# Designing a minibinder for hemerythrin

The target is hemerythrin from Clostridiaceae: MFKWKDEYSCNINEIDNQHKKLLEIGLKLSNIIKDKNDLDHYDEIIEVLRELKEYTIYHFKYEEDLMHRHGYKELNGHRLTHEIFVNKIIEIENKDIDENQQKVTIEILTFIADWIENHILKVDHMYKDFLNEKGVF

The starting binder is: SREQAIADTIEDIEELALILMKMGQRNAEDRRKGKGPDDLAFSAEQVATAQRWHSENQARLARLLAQ

The predicted pose of the binder on its target:
């Protein structure tokens, strides 16, 4: 579910690189779900959550600074979607993960998949033509 | 390539089928413990979203194979 597809491109190299990194974090969850040995994955799930939160905050700041510098008029609406995303990660972090490893893994995995469909392909693609016209690639 | 898109779509169908099976198994367990619909690990909306992704990928595969 988290392999790069050309349709994900925002035609901005650094944005595409950062989206690829988020997909790599999601692939770790795909591997946890596919593990047939029913092993304990607590440490892996905690590390994925930490990586996802830290990288997402970095990535969202990069996008918001880029939009701000070039005067993208929908910045405040876009920033709100970022706040909702980060708040969801924090909500998941506060769950009893050790007792709910499969549930939390599926919840994070489906959350990232939904973000690809509804944020990358829709919300982020709204800024790509604007930024490309400003010479951002 | 078309061949890579087919392979990736099959892999996505298989992963979504696994996710749906695990959602169903956990919700069934919760029901056996006496939990109502609002207390199940996966909401009806979450299950329906995963079912939609599964169906969309099956339709994508059918289109790719028909090319």
């Amino acid at each position: 579910m988290f392999k790069w597809k050309d349709e994900y491109s925002c035609n901005i190299n650094e944005i595409d690189n950062q989206h690829k990194k988020l997909l790599e974090i999601g692939l770790k969850l795909s591997n946890i779900i596919k593990d047939k040995n029913d092993l304990d994955h607590y440490d892996e799930i905690i590390e994925v959550l930490r990586e996802l939160k830290e990288y997402t905050i970095y990535h969202f700041k990069y996008e918001e600074d880029l939009m701000h510098r070039h005067g993208y008029k929908e910045l405040n609406g876009h920033r709100l979607t970022h706040e909702i995303f980060v708040n969801k990660i924090i909500e998941i972090e506060n769950k009893d993960i050790d007792e709910n490893q499969q549930k939390v893994t599926i919840e994070i995995l489906t959350f990232i998949a939904d973000w690809i469909e509804n944020h990358i392909l829709k919300v982020d693609h709204m800024y790509k033509d604007f930024l490309n016209e400003k010479g951002v690639f | 390539s078309r061949e890579q898109a087919i392979a990736d779509t099959i892999e996505d169908i298989e992963e979504l089928a696994l996710i749906l099976m695990k959602m169903g198994q956990r919700n069934a367990e919760d029901r056996r413990k006496g939990k109502g619909p609002d207390d199940l690990a996966f909401s009806a909306e979450q299950v329906a979203t995963a079912q939609r992704w599964h169906s969309e990928n099956q339709a994508r595969l059918a289109r790719l194979l028909a090319q």

All structures and effects on binding here are computed, and none has been tested experimentally.

## The target's N-terminus and helical face

Can I order D8N with D12A without worrying about losing binding?

Result: No, predicted binding drops sharply. In the binder's first helix, D8 and D12 form salt bridges with target K3 and K5, and D12 also hydrogen-bonds to the target's M1 backbone. The variant has no reliable modeled placement, perhaps because both negative charges are gone. The starting design remains the parent sequence.

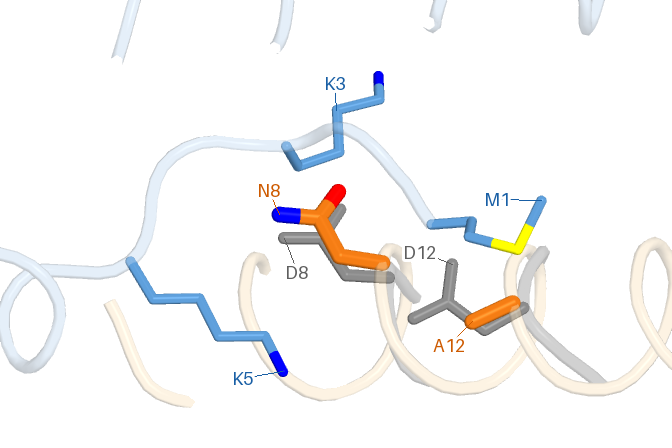
D8N and D12A near target M1, K3 and K5, with old side chains gray, new ones orange and target residues blue. The close-ups each come from a single predicted structure, whose polar contacts are dashed; the text follows the consensus of the predictions, so the two can differ.

Is F42I likely to make the binder stickier?

Result: No, likely far less sticky. F42, in the binder's loop, rests against target K103 and I106. With isoleucine, the model finds no convincing complex, suggesting that a shorter, branched side chain cannot replace the ring's broad surface.

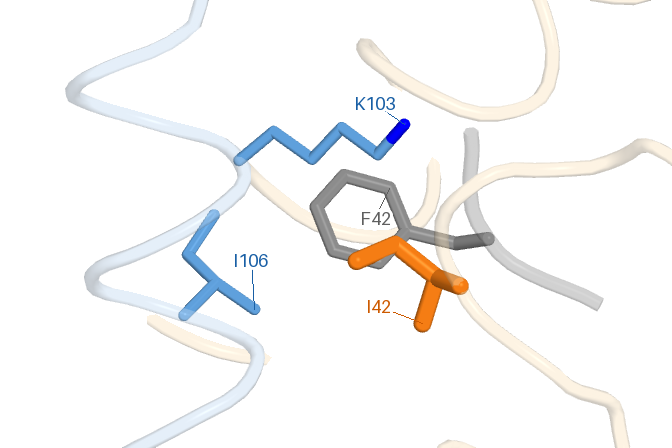
F42I beside target K103 and I106.

What do I19L and F42Y together do to binding?

Result: They are predicted to impair it severely. I19, in the first helix, touches target M1, and leucine moves its branch point. Tyrosine adds a polar hydroxyl to the loop's ring. No dependable arrangement emerges, and either swap could be responsible.

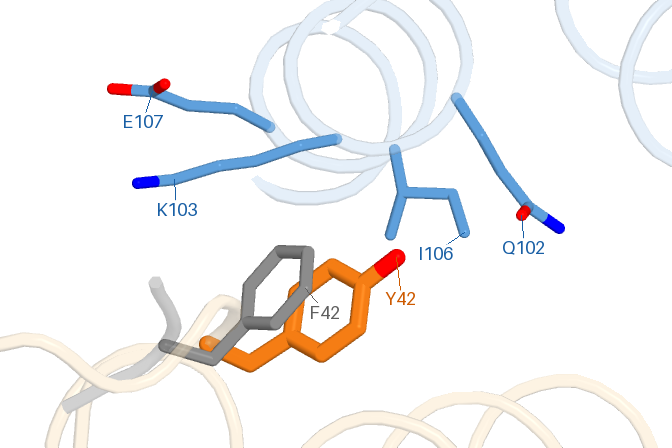
F42Y near target Q102, K103, I106 and E107.

Can I order D8E with L18F without risking binding?

Result: Yes, predicted binding holds about steady. The longer E8 still touches target K3 but lacks the salt bridge. Further along the same helix, F18 keeps leucine's contact with target I33 and loses K34. With no clear gain, the parent sequence stays.

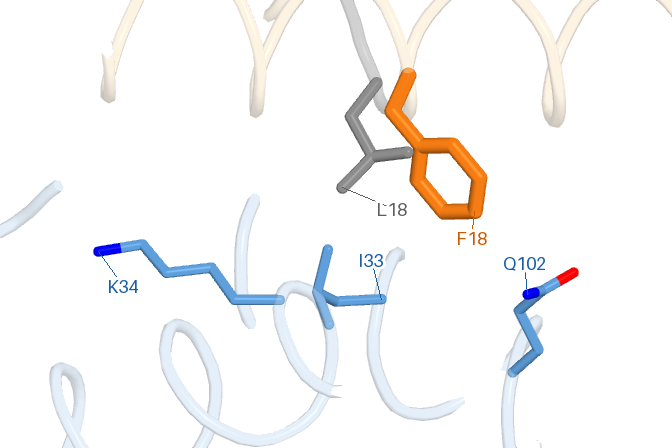
L18F near target I33, K34 and Q102.

## Around target K103, I106 and E117

Are A41L and R52K likely to make the binder stickier?

Result: No, likely much less sticky. The binder's small loop residue A41 lies against target K103, while R52 in its second helix pairs with target E117. The variant cannot be placed with confidence. Leucine may crowd the loop, or lysine may pair less well than arginine despite sharing its charge.

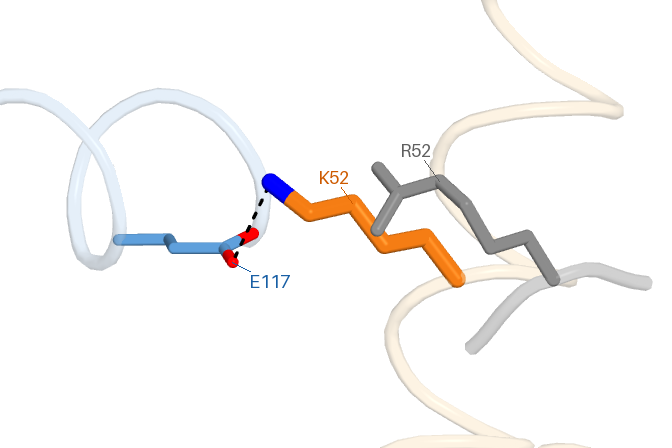
R52K beside target E117.

What does M23K do to binding?

Result: It is predicted to weaken it greatly. M23, in the first helix, nestles against target I106, and the lysine variant yields no trustworthy complex. A charge is probably costly beside this hydrophobic side chain.

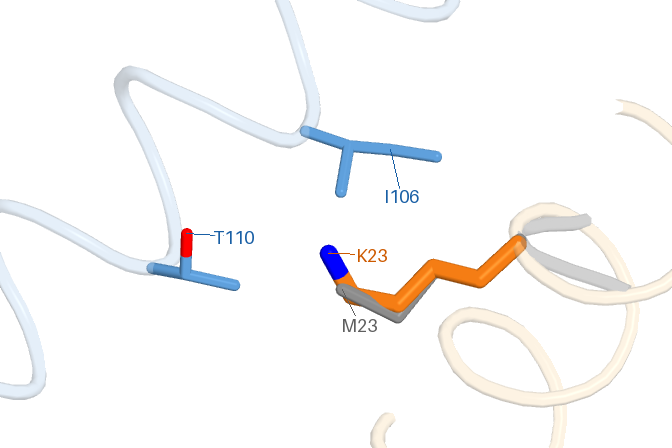
M23K, overlaid on the earlier design's pose, near target I106 and T110.

Can I order R52N without worrying about losing binding?

Result: No, binding likely drops steeply. Short, neutral asparagine cannot reproduce the salt bridge to target E117, and the modeled placement becomes uncertain. Together with the earlier lysine variant, this suggests that arginine's reach and broad charged tip may both matter.

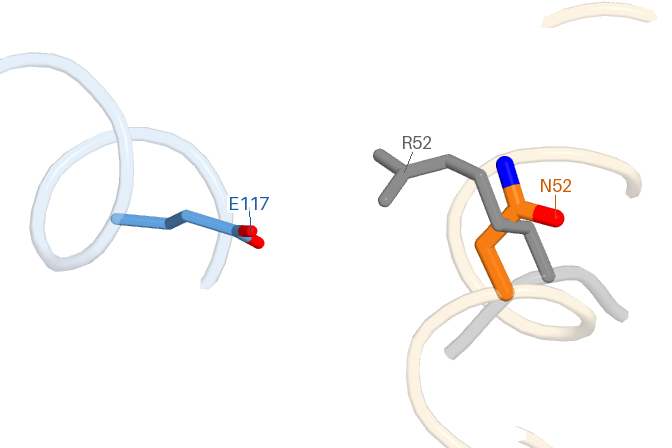
R52N beside target E117.

## Along the binder's first helix

Are E15L and K22L likely to make the binder stickier?

Result: Yes, likely stickier. E15 hydrogen-bonds to target S30 and the M1 backbone, whereas L15 lies against target F2 and S30. L22 keeps lysine's contacts with target I33, Q102 and I106. Binder E11 loses its salt bridge to target K34, but burying leucines in place of charges plausibly outweighs the lost polar bonds. This step cannot separate the swaps, and both enter the parent sequence.

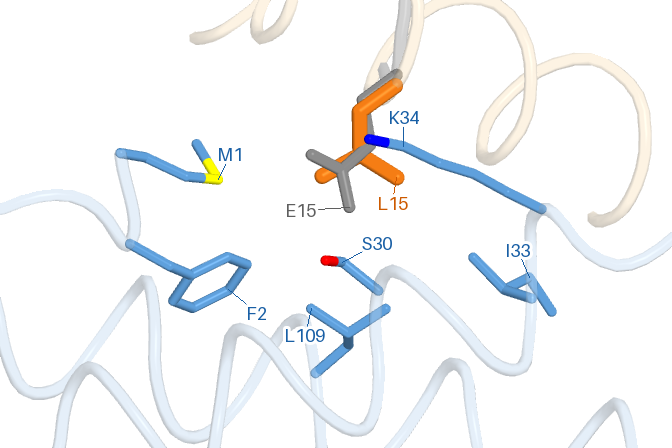
E15L among target M1, F2, S30, I33, K34 and L109.

What do R26L and E45Q do to binding?

Result: They are predicted to enhance it. R26 hydrogen-bonds to target N100, while L26 instead leans on target K103, whose long carbon chain can suit a nonpolar neighbor. Position 45, in the second helix, makes no lasting target contact as either residue, though losing its charge could still matter. Both swaps carry forward and share the credit.

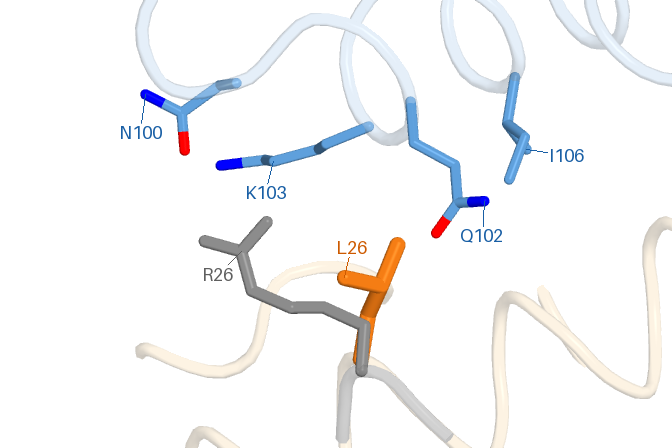
R26L near target N100, Q102, K103 and I106.

Can I order L15Y with F42M without risking binding?

Result: No, predicted binding falls sharply. In the parent sequence, L15 sits against target F2, S30 and K34, and F42 against target K103 and I106. The variant has no credible placement. Tyrosine may be too bulky, methionine may be a poor substitute for the ring, or both.

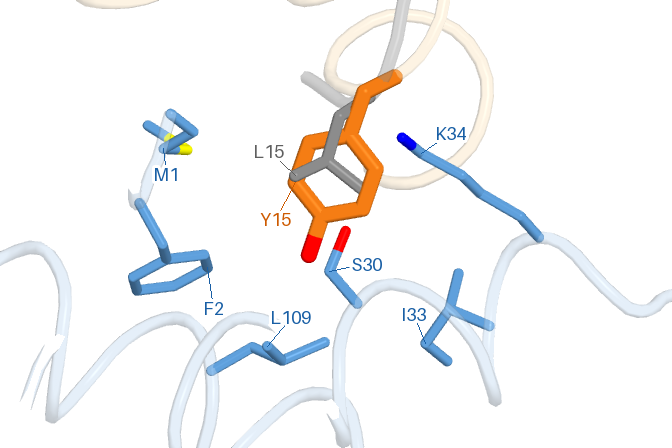
L15Y among target M1, F2, S30, I33, K34 and L109.

Are I19T and F42M likely to make the binder stickier?

Result: No, likely less sticky. M42 keeps the contacts with target K103 and I106, and binder L15 gains target L109. I19 only grazes target I106 and T110, and T19 also brushes I33 and L109. Threonine's hydroxyl may suit these mostly nonpolar surroundings poorly, but methionine could also account for the decline.

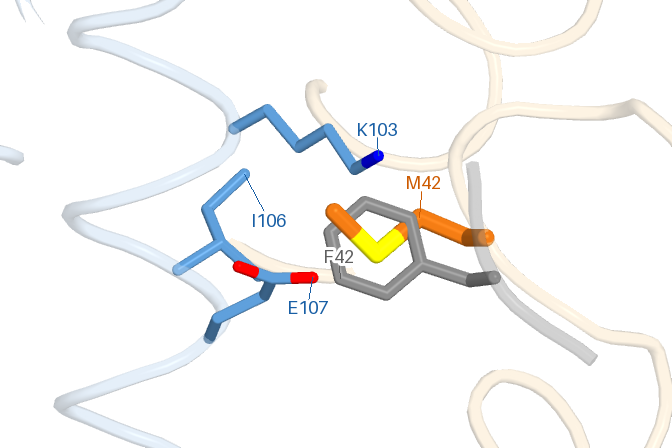
F42M near target K103, I106 and E107.

## Around target M1 and T110

What does N57R do to binding?

Result: It leaves predicted binding about unchanged. N57, in the second helix, has no persistent target contact. Arginine brings a positive charge near target K5, which offers no attraction yet apparently costs little. The swap is not kept.

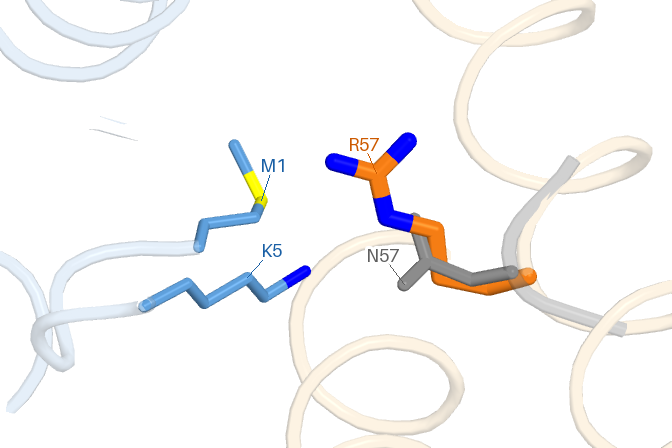
N57R near target M1 and K5.

Can I order I19V without worrying about losing binding?

Result: Yes, binding should improve. Isoleucine skims target I106 and T110, while valine lightly touches these plus I33 and L109. Such faint contacts do not explain the gain, since threonine makes them too. Being both smaller and nonpolar may let valine fit more comfortably. V19 joins the parent sequence.

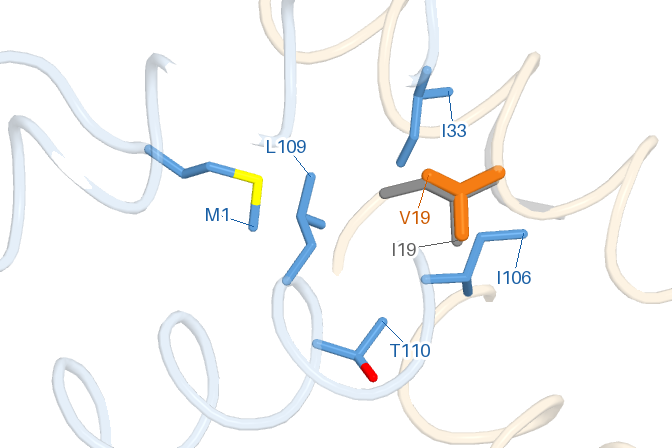
I19V among target M1, I33, I106, L109 and T110.

Are D12E and L15F likely to make the binder stickier?

Result: No, likely far less sticky. E12 preserves the hydrogen bond to the target's M1 backbone. F15 reaches target I33 and L109 but gives up F2. Binder F42 gains target E107, while binder L16 and L18 lose target M1 and K34, respectively. The ring may shift the helix, echoing the tyrosine variant, though neither aromatic swap is tested alone.

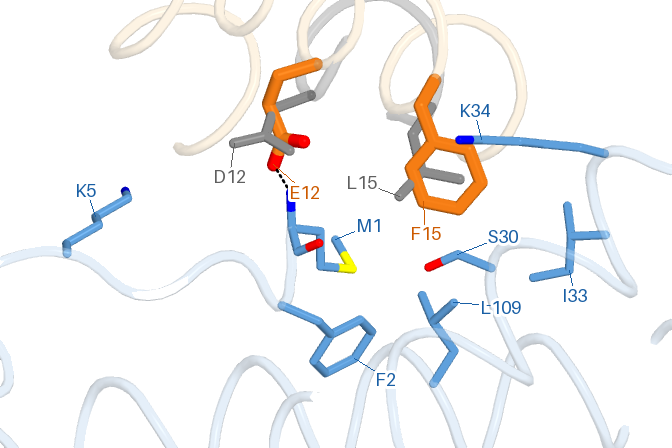
L15F and D12E near target M1, F2, K5, S30, I33, K34 and L109.

What do L16F and M23Y do to binding?

Result: They are predicted to impair it. These first-helix positions keep their target partners, M1 for F16 and I106 for Y23. Binder L15 gains target I33 and binder D30 pairs with target K103, but binder L22 loses target Q102. The contacts give no clear cause, though either ring may fit less well.

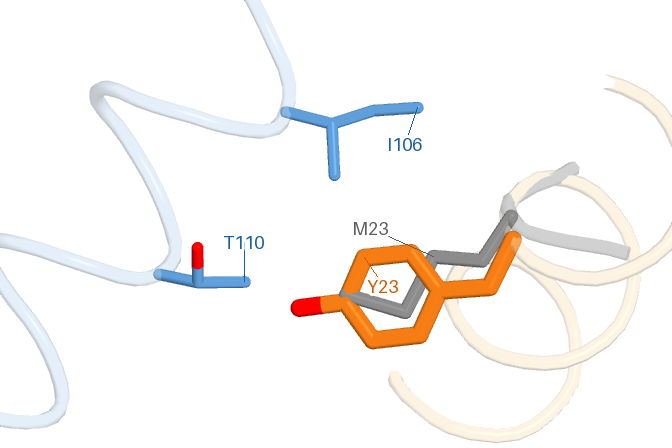
M23Y beside target I106 and T110.

Can I order W53Y without risking binding?

Result: No, binding likely drops a great deal. W53, in the second helix, spans target M1, T110, A113 and D114 and hydrogen-bonds to E117. Tyrosine keeps that bond and adds one to D114, but loses M1 and T110. Binder L18 and L22 also lose target K34 and Q102, respectively. Tryptophan's wider surface appears to matter more than an extra hydrogen bond.

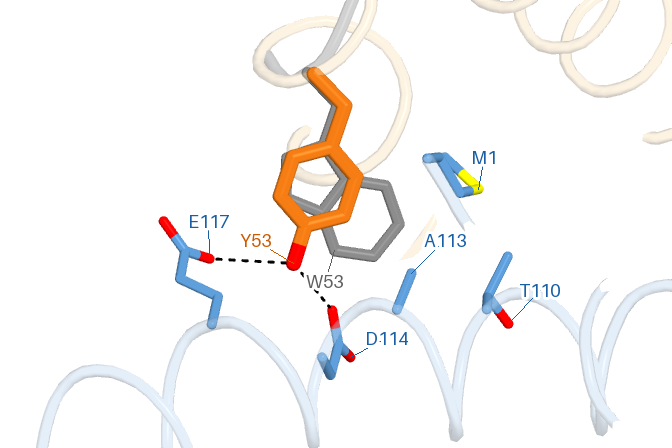
W53Y near target M1, T110, A113, D114 and E117.

## What this target wants from a binder

The best design carries E15L, I19V, K22L, R26L and E45Q, and is predicted to bind far better than the starting binder: SREQAIADTIEDIELLALVLMLMGQLNAEDRRKGKGPDDLAFSAQQVATAQRWHSENQARLARLLAQ

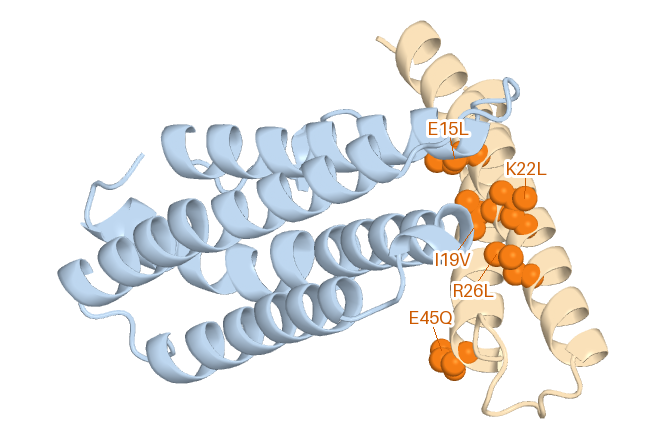
The whole final complex, with the target pale blue, the binder pale orange and side chains that differ from the start as orange spheres.

The predictions favor moderately sized nonpolar side chains along the binder's first helix. L15, L16 and L18 cover the target's M1, F2, S30, I33 and K34, while L22, M23 and L26 cover its Q102, K103 and I106. The smaller valine is preferred at binder position 19. Large rings are favored at binder F42, against target K103 and I106, and at binder W53, across target M1, T110, A113 and D114.

The models also favor keeping the polar anchors: binder D8 and E11 at target K3, binder D12 at the target's M1 backbone, and binder R52 at target E117.

They argue against lysine at binder position 23, isoleucine at 42, asparagine at 52 and tyrosine at 53. Aromatics at 15, 16 or 23, leucine at 41, and neutralizing D8 and D12 also look unfavorable, although that evidence comes only from paired swaps.